# A nanobody against a putative quinol monooxygenase

This site on a putative quinol monooxygenase from Sphingorhabdus sp. mixes nonpolar side chains with charged and polar ones, across both helices and strands. A binder has to cover the greasy surface without burying polar groups that then lack a partner. Nothing here was measured: all structures and effects come from a structure prediction model.

Target sequence: MVMIALMIIVMGHIRVRPEDTELFRRRLSDHAATVRGFDGCLHYAIAADMEDAGLWWISERWRDRETQGAHMAGDHMARFNMMMKHVKITEARIESFETDQPGQWLIRT

Starting nanobody: QVQLVESGGGLVQAGGSLRLSCAASESISSLYSMGWFRQAPGPEREFVATIEMSNGRAYYRNSVKGRFTISRDNAKNTVYLQMNNMKPEDTAVYYCAAFRALYGTPFFQYNYWGQGTQVTVSS

Backbone model:
């Protein structure tokens, strides 16, 4: 039996109350730096929306479900959630998808 | 606080089967996700399987796909791991884990863990 490993894509957004935006940015920046060093993390990016000051977009790629699962079970997530408890998040939608291979539209190096 | 208690571990011959159970102290329908992790001799716990509580969708590490099945029984507040065609490399302590959001944060984290149950597969 041939097993094909599926890559994990995470996409989503978070809305933060305006007065908490700077705290959110600082905590998230430190967290993202940590996550990018993890085994199986192929991409981890968080961006402020160009037009909506409280809106933030999340995109991640993980090699497989086991590396993404280990991330969700890690102590760094517990620490991050603790540090975020005073940030008022008013809306959030974060979803994961399994895929075999990305199509390539444009690559410039 | 959610308490999780595993059972069903033991010794099995290669090629054999075991079924693990994880009983929760409250309704599992109120949780976002439950799953199984394992730790062999060595430092790291490995993801094995997870089930989303809202839709019943299951996810597996590649090495157990087709051999292991995660399932749930909402009435018994229990999640199961059926392990078939077991191999020596499946030998580990198996942990049940659950995710419930804390502090209103949206970041997924398995934040409740059982005590673990030993599974040993002899060749």
């Amino acid at each position: 039996m041939v097993m094909i490993a599926l890559m994990i894509i995470v996409m989503g957004h978070i809305r933060v109350r305006p007065e908490d935006t700077e705290l959110f940015r600082r905590r998230l920046s430190d967290h993202a730096a940590t996550v990018r060093g993890f085994d199986g993390c192929l991409h981890y990016a968080i961006a402020a929306d160009m037009e909506d000051a409280g809106l933030w977009w999340i995109s991640e790629r993980w090699r497989d479900r086991e590396t993404q699962g280990a991330h969700m079970a890690g102590d760094h997530m517990a620490r991050f959630n603790m540090m975020m408890k005073h940030v008022k998040i008013t809306e959030a939608r974060i979803e994961s998808f399994e895929t075999d291979q990305p199509g390539q539209w444009l690559i410039r190096t | 606080q959610v308490q999780l208690v595993e059972s069903g571990g033991g010794l099995v011959q290669a090629g054999g089967s075991l079924r693990l159970s994880c009983a929760a102290s409250e309704s599992i329908s109120s949780l976002y996700s439950m799953g199984w992790f394992r730790q062999a001799p060595g430092p790291e716990r490995e993801f094995v399987a997870t089930i989303e509580m809202s839709n019943g969708r299951a996810y597996y590490r590649n090495s157990v796909k087709g051999r292991f099945t995660i399932s749930r029984d909402n009435a018994k507040n229990t999640v199961y791991l059926q392990m078939n065609n077991m191999k020596p490399e499946d030998t580990a302590v198996y942990y049940c884990a659950a995710f419930r959001a804390l502090y209103g944060t949206p970041f997924f984290q398995y934040n409740y863990w059982g005590q673990g149950t030993q599974v040993t597969v002899s060749s």

Numbering runs sequentially along each chain, with no antibody scheme applied. At the outset, the nanobody's CDR3 touches target Ile14, Met72, Phe80 and their neighbors, while framework Phe37 and Phe47 lie against a target helix around Gly69. Every mutation is made in the nanobody and judged against the current lead, initially the starting design.

## 1. Tyr59 to His, Phe108 to His

The thing to know about Tyr59 to His with Phe108 to His is that the pair is predicted to weaken the interaction. In the lead, CDR2 Tyr59 lies against target Arg65 and Glu98, and CDR3 Phe108 against target Met72. The variant has no reliable pose. Histidine's smaller, more polar ring may cover these surfaces less well, though either mutation could be responsible.

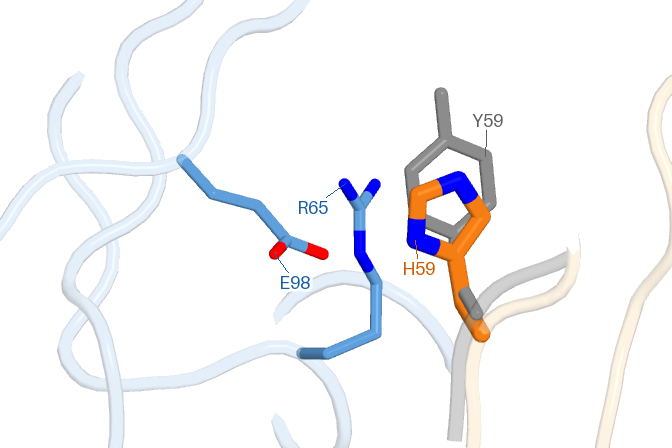
Tyr59 to His beside target Arg65 and Glu98, with the old side chain gray, the new one orange and target residues blue. Dashes in these pictures mark polar contacts in a single prediction; the text goes by what most predictions agree on, which may be fewer bonds.

## 2. Phe108 to Val

Here is the call for Phe108 to Val: predicted binding is sharply down. The model can no longer place the nanobody with confidence. Valine is nonpolar but short, so the contact with target Met72 probably depends on phenylalanine's reach and flat face as well as its greasiness.

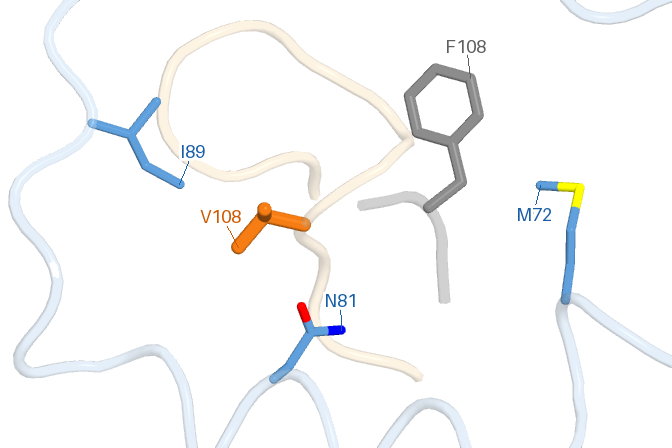
Phe108 to Val, laid onto the lead's pose, near target Met72, Asn81 and Ile89.

## 3. Tyr59 to Phe, Phe107 to Leu

For Tyr59 to Phe with Phe107 to Leu, the model expects binding to fall. One mutation removes a hydroxyl near target Arg65 and Glu98; the other removes the CDR3 ring that meets target Ile14 and Phe80. Both look conservative, yet the pose becomes uncertain, and their effects cannot be separated.

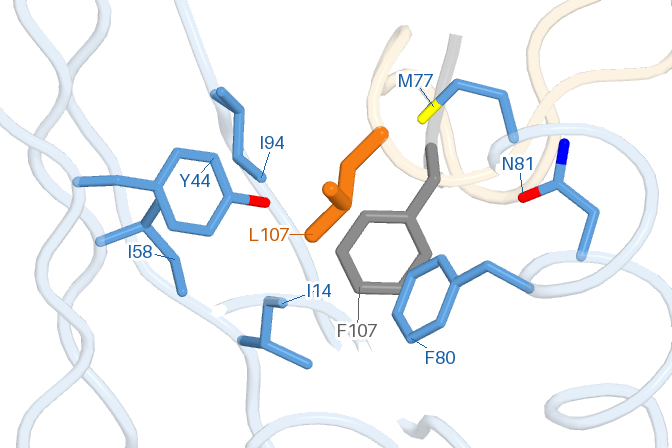
Phe107 to Leu among target residues including Ile14, Tyr44, Ile58 and Phe80.

## 4. Tyr59 to Ser, Pro106 to Thr, Phe107 to His

For the variant combining Tyr59 to Ser, Pro106 to Thr and Phe107 to His, predicted affinity declines steeply. The lead's Pro106, in CDR3, nestles against target Ile14, Ile89, Ala92 and Ile94, with Phe107 alongside. No dependable pose survives, plausibly because polar groups now face a nonpolar patch while position 59 loses its ring.

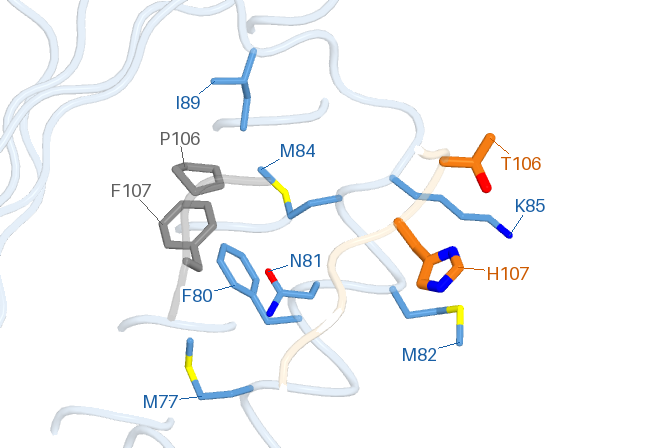
Pro106 to Thr and Phe107 to His, laid onto the lead's pose, near target Phe80, Asn81 and Ile89.

## 5. Pro106 to Arg

Predicted affinity following Pro106 to Arg turns out much lower, with no settled pose. A long, charged side chain is a poor match for the target isoleucines around the proline. Losing proline also frees the backbone, which may loosen the loop whatever replaces it.

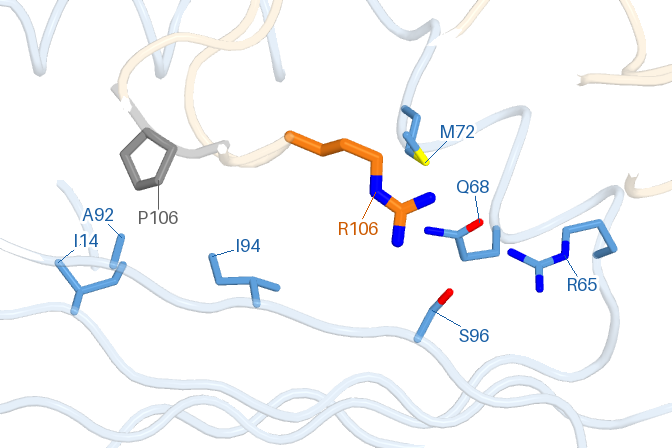
Pro106 to Arg, laid onto the lead's pose, near target Ile14, Met72, Ala92 and Ile94.

## 6. Tyr59 to Trp, Tyr103 to Arg, Pro106 to Leu

The combination of Tyr59 to Trp, Tyr103 to Arg and Pro106 to Leu appears highly detrimental to predicted binding. The model finds no convincing placement. Arginine brings a positive charge where CDR3 Tyr103 rests on target Lys85, tryptophan adds bulk beside target Arg65, and leucine lacks proline's rigidity. Any of these could contribute.

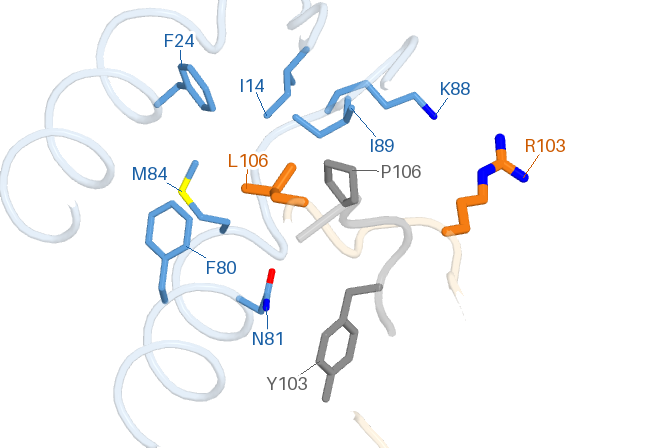
Pro106 to Leu and Tyr103 to Arg, with target residues including Ile14, Phe80, Lys88 and Ile89.

## 7. Pro106 to Ile, Phe108 to Val

The thing to know about Pro106 to Ile with Phe108 to Val is that the modelled interaction weakens greatly. Both positions stay nonpolar, but no trustworthy pose retains their contacts with the target isoleucines and Met72. Val108 is already costly alone, so this shows only that Ile106 does not rescue it.

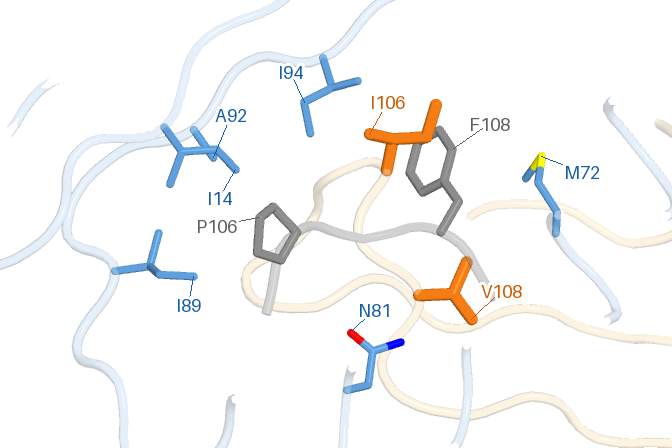
Pro106 to Ile and Phe108 to Val, laid onto the lead's pose, near target Ile14, Met72, Ile89 and Ile94.

## 8. Phe107 to Tyr, Tyr110 to Trp

Here is the call for Phe107 to Tyr with Tyr110 to Trp: computed binding is down. The lead's Tyr110, in CDR3, leans on target Met72 and shares a backbone hydrogen bond with it. The variant's placement is unreliable. A bulkier ring at 110 may disturb that arrangement, or the new hydroxyl at 107 may be unwelcome beside target Ile14 and Phe80.

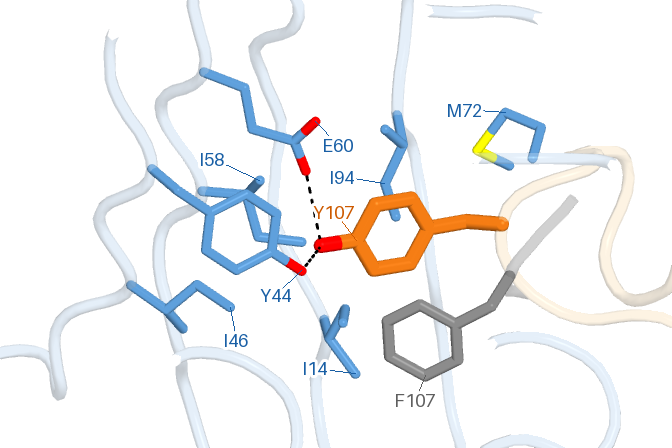
Phe107 to Tyr among target residues including Ile14, Tyr44, Ile58 and Glu60.

## 9. Tyr59 to Asp

For Tyr59 to Asp, the model expects binding to fall a long way, and it offers no confident pose. Aspartate might seem a partner for target Arg65, but target Glu98 is also close. The likely costs are repulsion from that glutamate and loss of the broad ring that lies against both side chains.

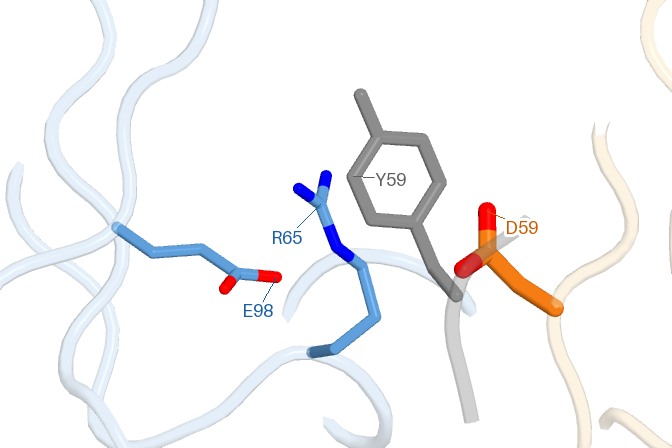
Tyr59 to Asp beside target Arg65 and Glu98.

## 10. Gln109 to Thr, Tyr110 to Glu, Asn111 to Ala

For the CDR3 variant combining Gln109 to Thr, Tyr110 to Glu and Asn111 to Ala, predicted affinity improves greatly. Gln109 touches target Met77 and Ala78 and hydrogen-bonds to target Asn81; Thr109 instead meets target Met72 and Met77 and bonds to Asn81 through its backbone. Glu110 gives up the tyrosine's hold on target Met72 and only grazes Asn81. Position 111 has no steady contact before or after.

The pose shifts. Nanobody Phe99 gains target Ala73, Tyr103 gains target Ile89, and Phe107 reaches target Tyr44. Nanobody Pro106 leaves target Ile89, Phe108 leaves target Met72, and Asn62 loses target Ala5. The benefit may come from this reseating of the loop more than from any one side chain. This variant becomes the current lead.

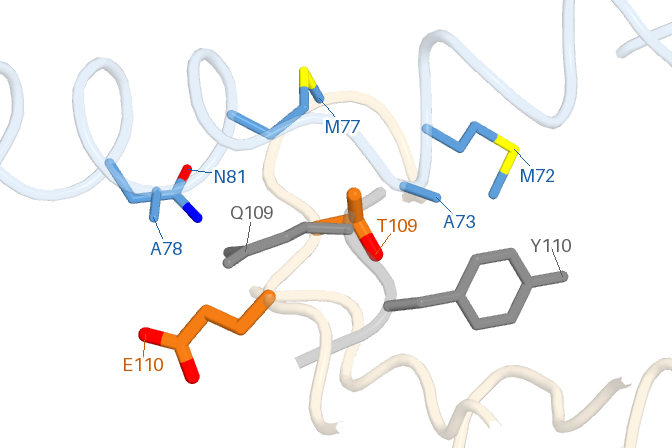
Gln109 to Thr and Tyr110 to Glu near target Met72, Met77, Ala78 and Asn81.

## 11. Phe108 to Gly

Predicted affinity following Phe108 to Gly turns out far lower. In the shifted pose, Phe108 sits against target Ile14, Phe80 and Ile89. Glycine presumably leaves that nonpolar space empty and makes the loop floppier, and the model loses confidence in the pose.

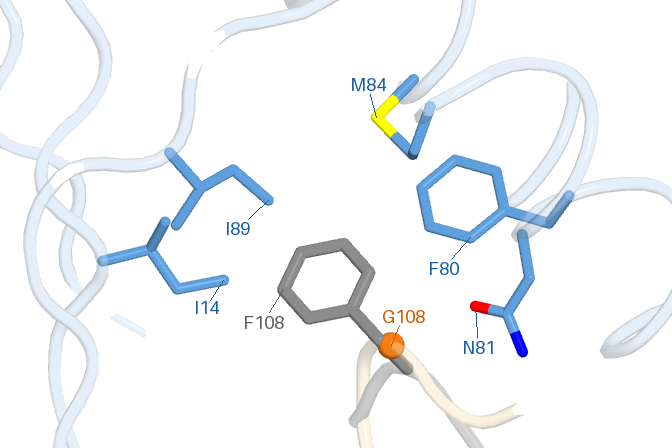
Phe108 to Gly near target Ile14, Phe80 and Ile89.

## 12. Pro106 to Val, Phe107 to Ile, Glu110 to Tyr

Combining Pro106 to Val, Phe107 to Ile and Glu110 to Tyr appears strongly detrimental to modelled binding. The lead's Phe107 fills a pocket lined by target Ile14, Leu28, Tyr44, Ile58, Phe80 and Ile94; as the pose moves, Ile107 meets only target Ile89. Pro106 rests on target Met72, whereas Val106 just brushes target Asn81. Tyr110 regains target Met72, but framework Arg61 loses its salt bridge to target Glu66. The vacated pocket is a plausible cause, though no mutation is isolated.

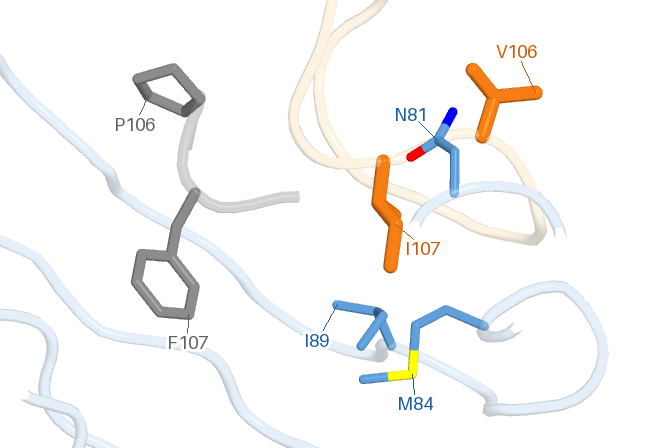
Phe107 to Ile and Pro106 to Val, with the lead laid onto the new pose, near target Asn81, Met84 and Ile89.

## 13. Tyr103 to Gly, Thr105 to Ser

The thing to know about Tyr103 to Gly with Thr105 to Ser is that the pair is predicted to weaken the interaction severely. The mutations remove the ring on target Ile89 and trim the CDR3 side chain on target Ala92. No firm pose emerges, which suggests that the loop needs some nonpolar bulk along this edge of the site.

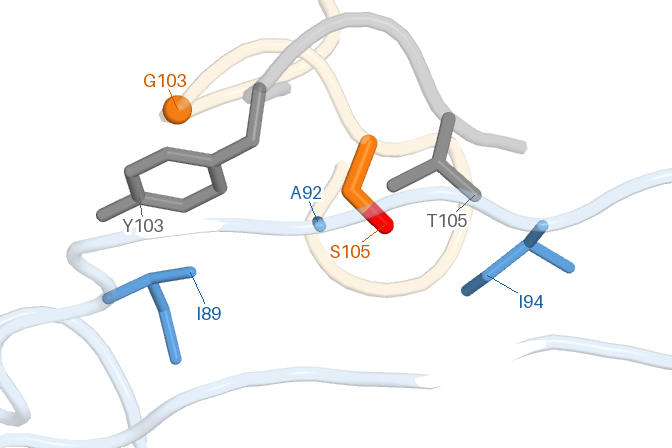
Thr105 to Ser and Tyr103 to Gly near target Ile89, Ala92 and Ile94.

## 14. Ser33 to Ala

Here is the call for Ser33 to Ala: predicted binding is up. Neither side chain at this CDR1 position touches the target steadily, so direct contacts do not explain the gain. Nanobody Thr109 acquires a hydrogen bond to the backbone of target Met72 and lets go of target Met77, hinting at an indirect adjustment of CDR3. Ala33 joins the current lead.

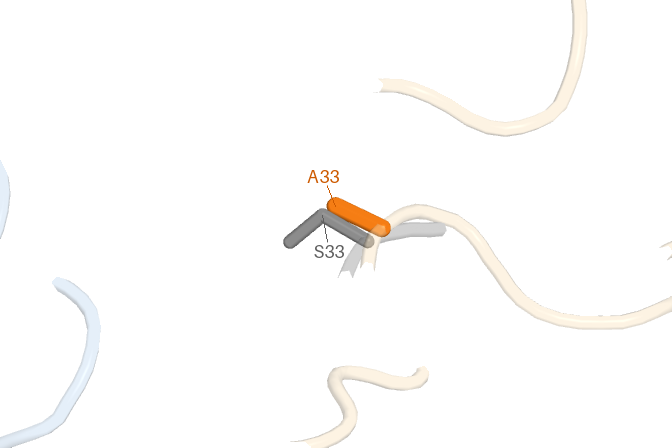
Ser33 to Ala, with no target residue close enough to be drawn.

## 15. Thr109 to Gln

For Thr109 to Gln, a return to the starting residue, the model expects binding to fall sharply. Glutamine keeps the hydrogen bonds to target Met72 and Asn81 but loses the packing against Met72. Nanobody Phe37 and Phe47 also part from target Gly69, and Phe99 from target Met72. Compact, branched threonine seems to let the nanobody sit closer to the helix, and probably supplies part of the gain in variant 10.

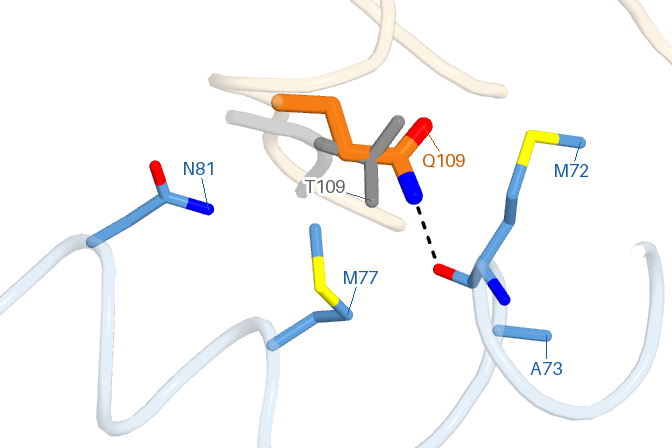
Thr109 to Gln near target Met72, Ala73, Met77 and Asn81.

## 16. Leu102 to Tyr, Tyr103 to Phe

For the variant with Leu102 to Tyr and Tyr103 to Phe, predicted affinity improves. CDR3 position 102 loses its contact with target Asn81 and finds no lasting replacement. Phe103 keeps target Ile89 and adds target Glu91 and Ala92. Nanobody Thr105 trades target Ala92 for a hydrogen bond to the backbone of target Ile94, and Ala111 reaches target Ala73. Dropping the hydroxyl may let the ring settle against the strand, though the credit belongs to the pair. Both mutations enter the current lead.

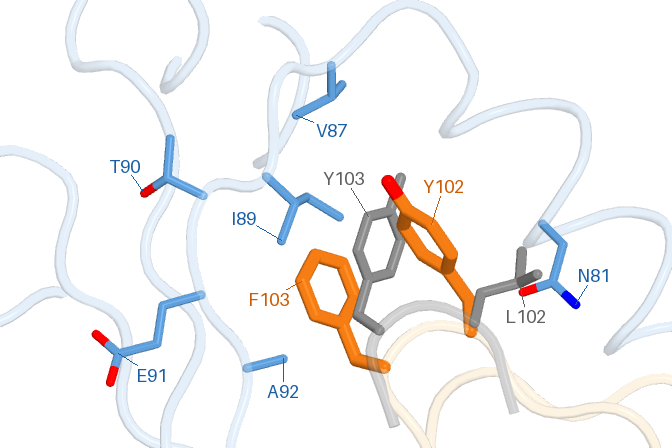
Tyr103 to Phe and Leu102 to Tyr near target Asn81, Ile89, Glu91 and Ala92.

## 17. Phe99 to Tyr, Phe108 to Leu

Predicted affinity following Phe99 to Tyr with Phe108 to Leu turns out much lower, and the pose is unresolved. Tyrosine adds a hydroxyl where CDR3 Phe99 meets target Met72 and Ala73. Leucine removes the flat ring from target Ile14, Phe80 and Ile89. The second fits the other losses at 108, but either could matter.

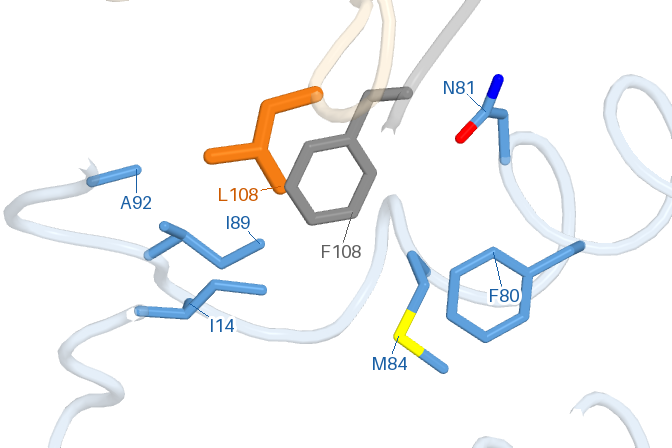
Phe108 to Leu near target Ile14, Phe80, Ile89 and Ala92.

## What the target wants from a binder

The best design is variant 16, predicted to bind far better than the start and with a confidently modelled interface. It carries Ser33 to Ala, Leu102 to Tyr, Tyr103 to Phe, Gln109 to Thr, Tyr110 to Glu and Asn111 to Ala.

Final nanobody: QVQLVESGGGLVQAGGSLRLSCAASESISSLYAMGWFRQAPGPEREFVATIEMSNGRAYYRNSVKGRFTISRDNAKNTVYLQMNNMKPEDTAVYYCAAFRAYFGTPFFTEAYWGQGTQVTVSS

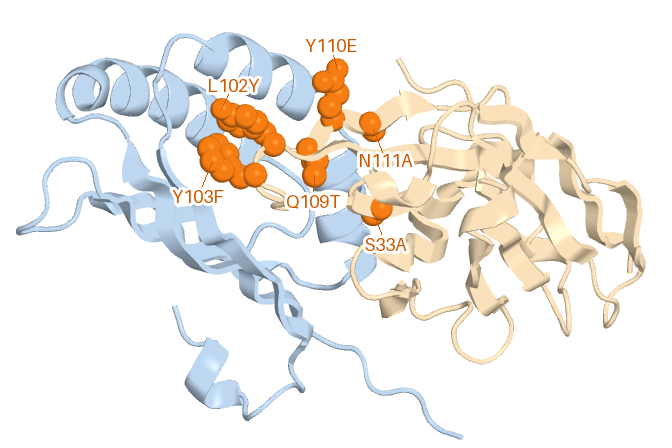
The final complex, with the target pale blue, the nanobody pale orange and the side chains that differ from the start as orange spheres.

The predictions favor a CDR3 built around Pro106, Phe107 and Phe108. Proline rests on target Met72 and probably shapes the loop. Phe107 fills the pocket reaching from target Ile14 to Tyr44 and Ile58, and Phe108 covers target Phe80 and Ile89. Every variant altering one of these three scores worse, although Phe107 is never changed alone.

Around that core, the model prefers a compact threonine at nanobody 109, hydrogen-bonded to target Met72 and Asn81, and tolerates or favors phenylalanine at 103 against target Ile89 and Ala92. Nanobody Thr105 bonds to the target's strand backbone, and alanine at 33 seems to help indirectly. Tyr59 is best kept against target Arg65 and Glu98. Framework Phe37, Phe47 and Arg61 hold the target helix, the last through a salt bridge to Glu66, though none is tested by mutation.

The predictions argue against a charged side chain in place of Pro106 or Tyr59, a long glutamine at 109, and smaller substitutes for the central phenylalanines, even nonpolar ones.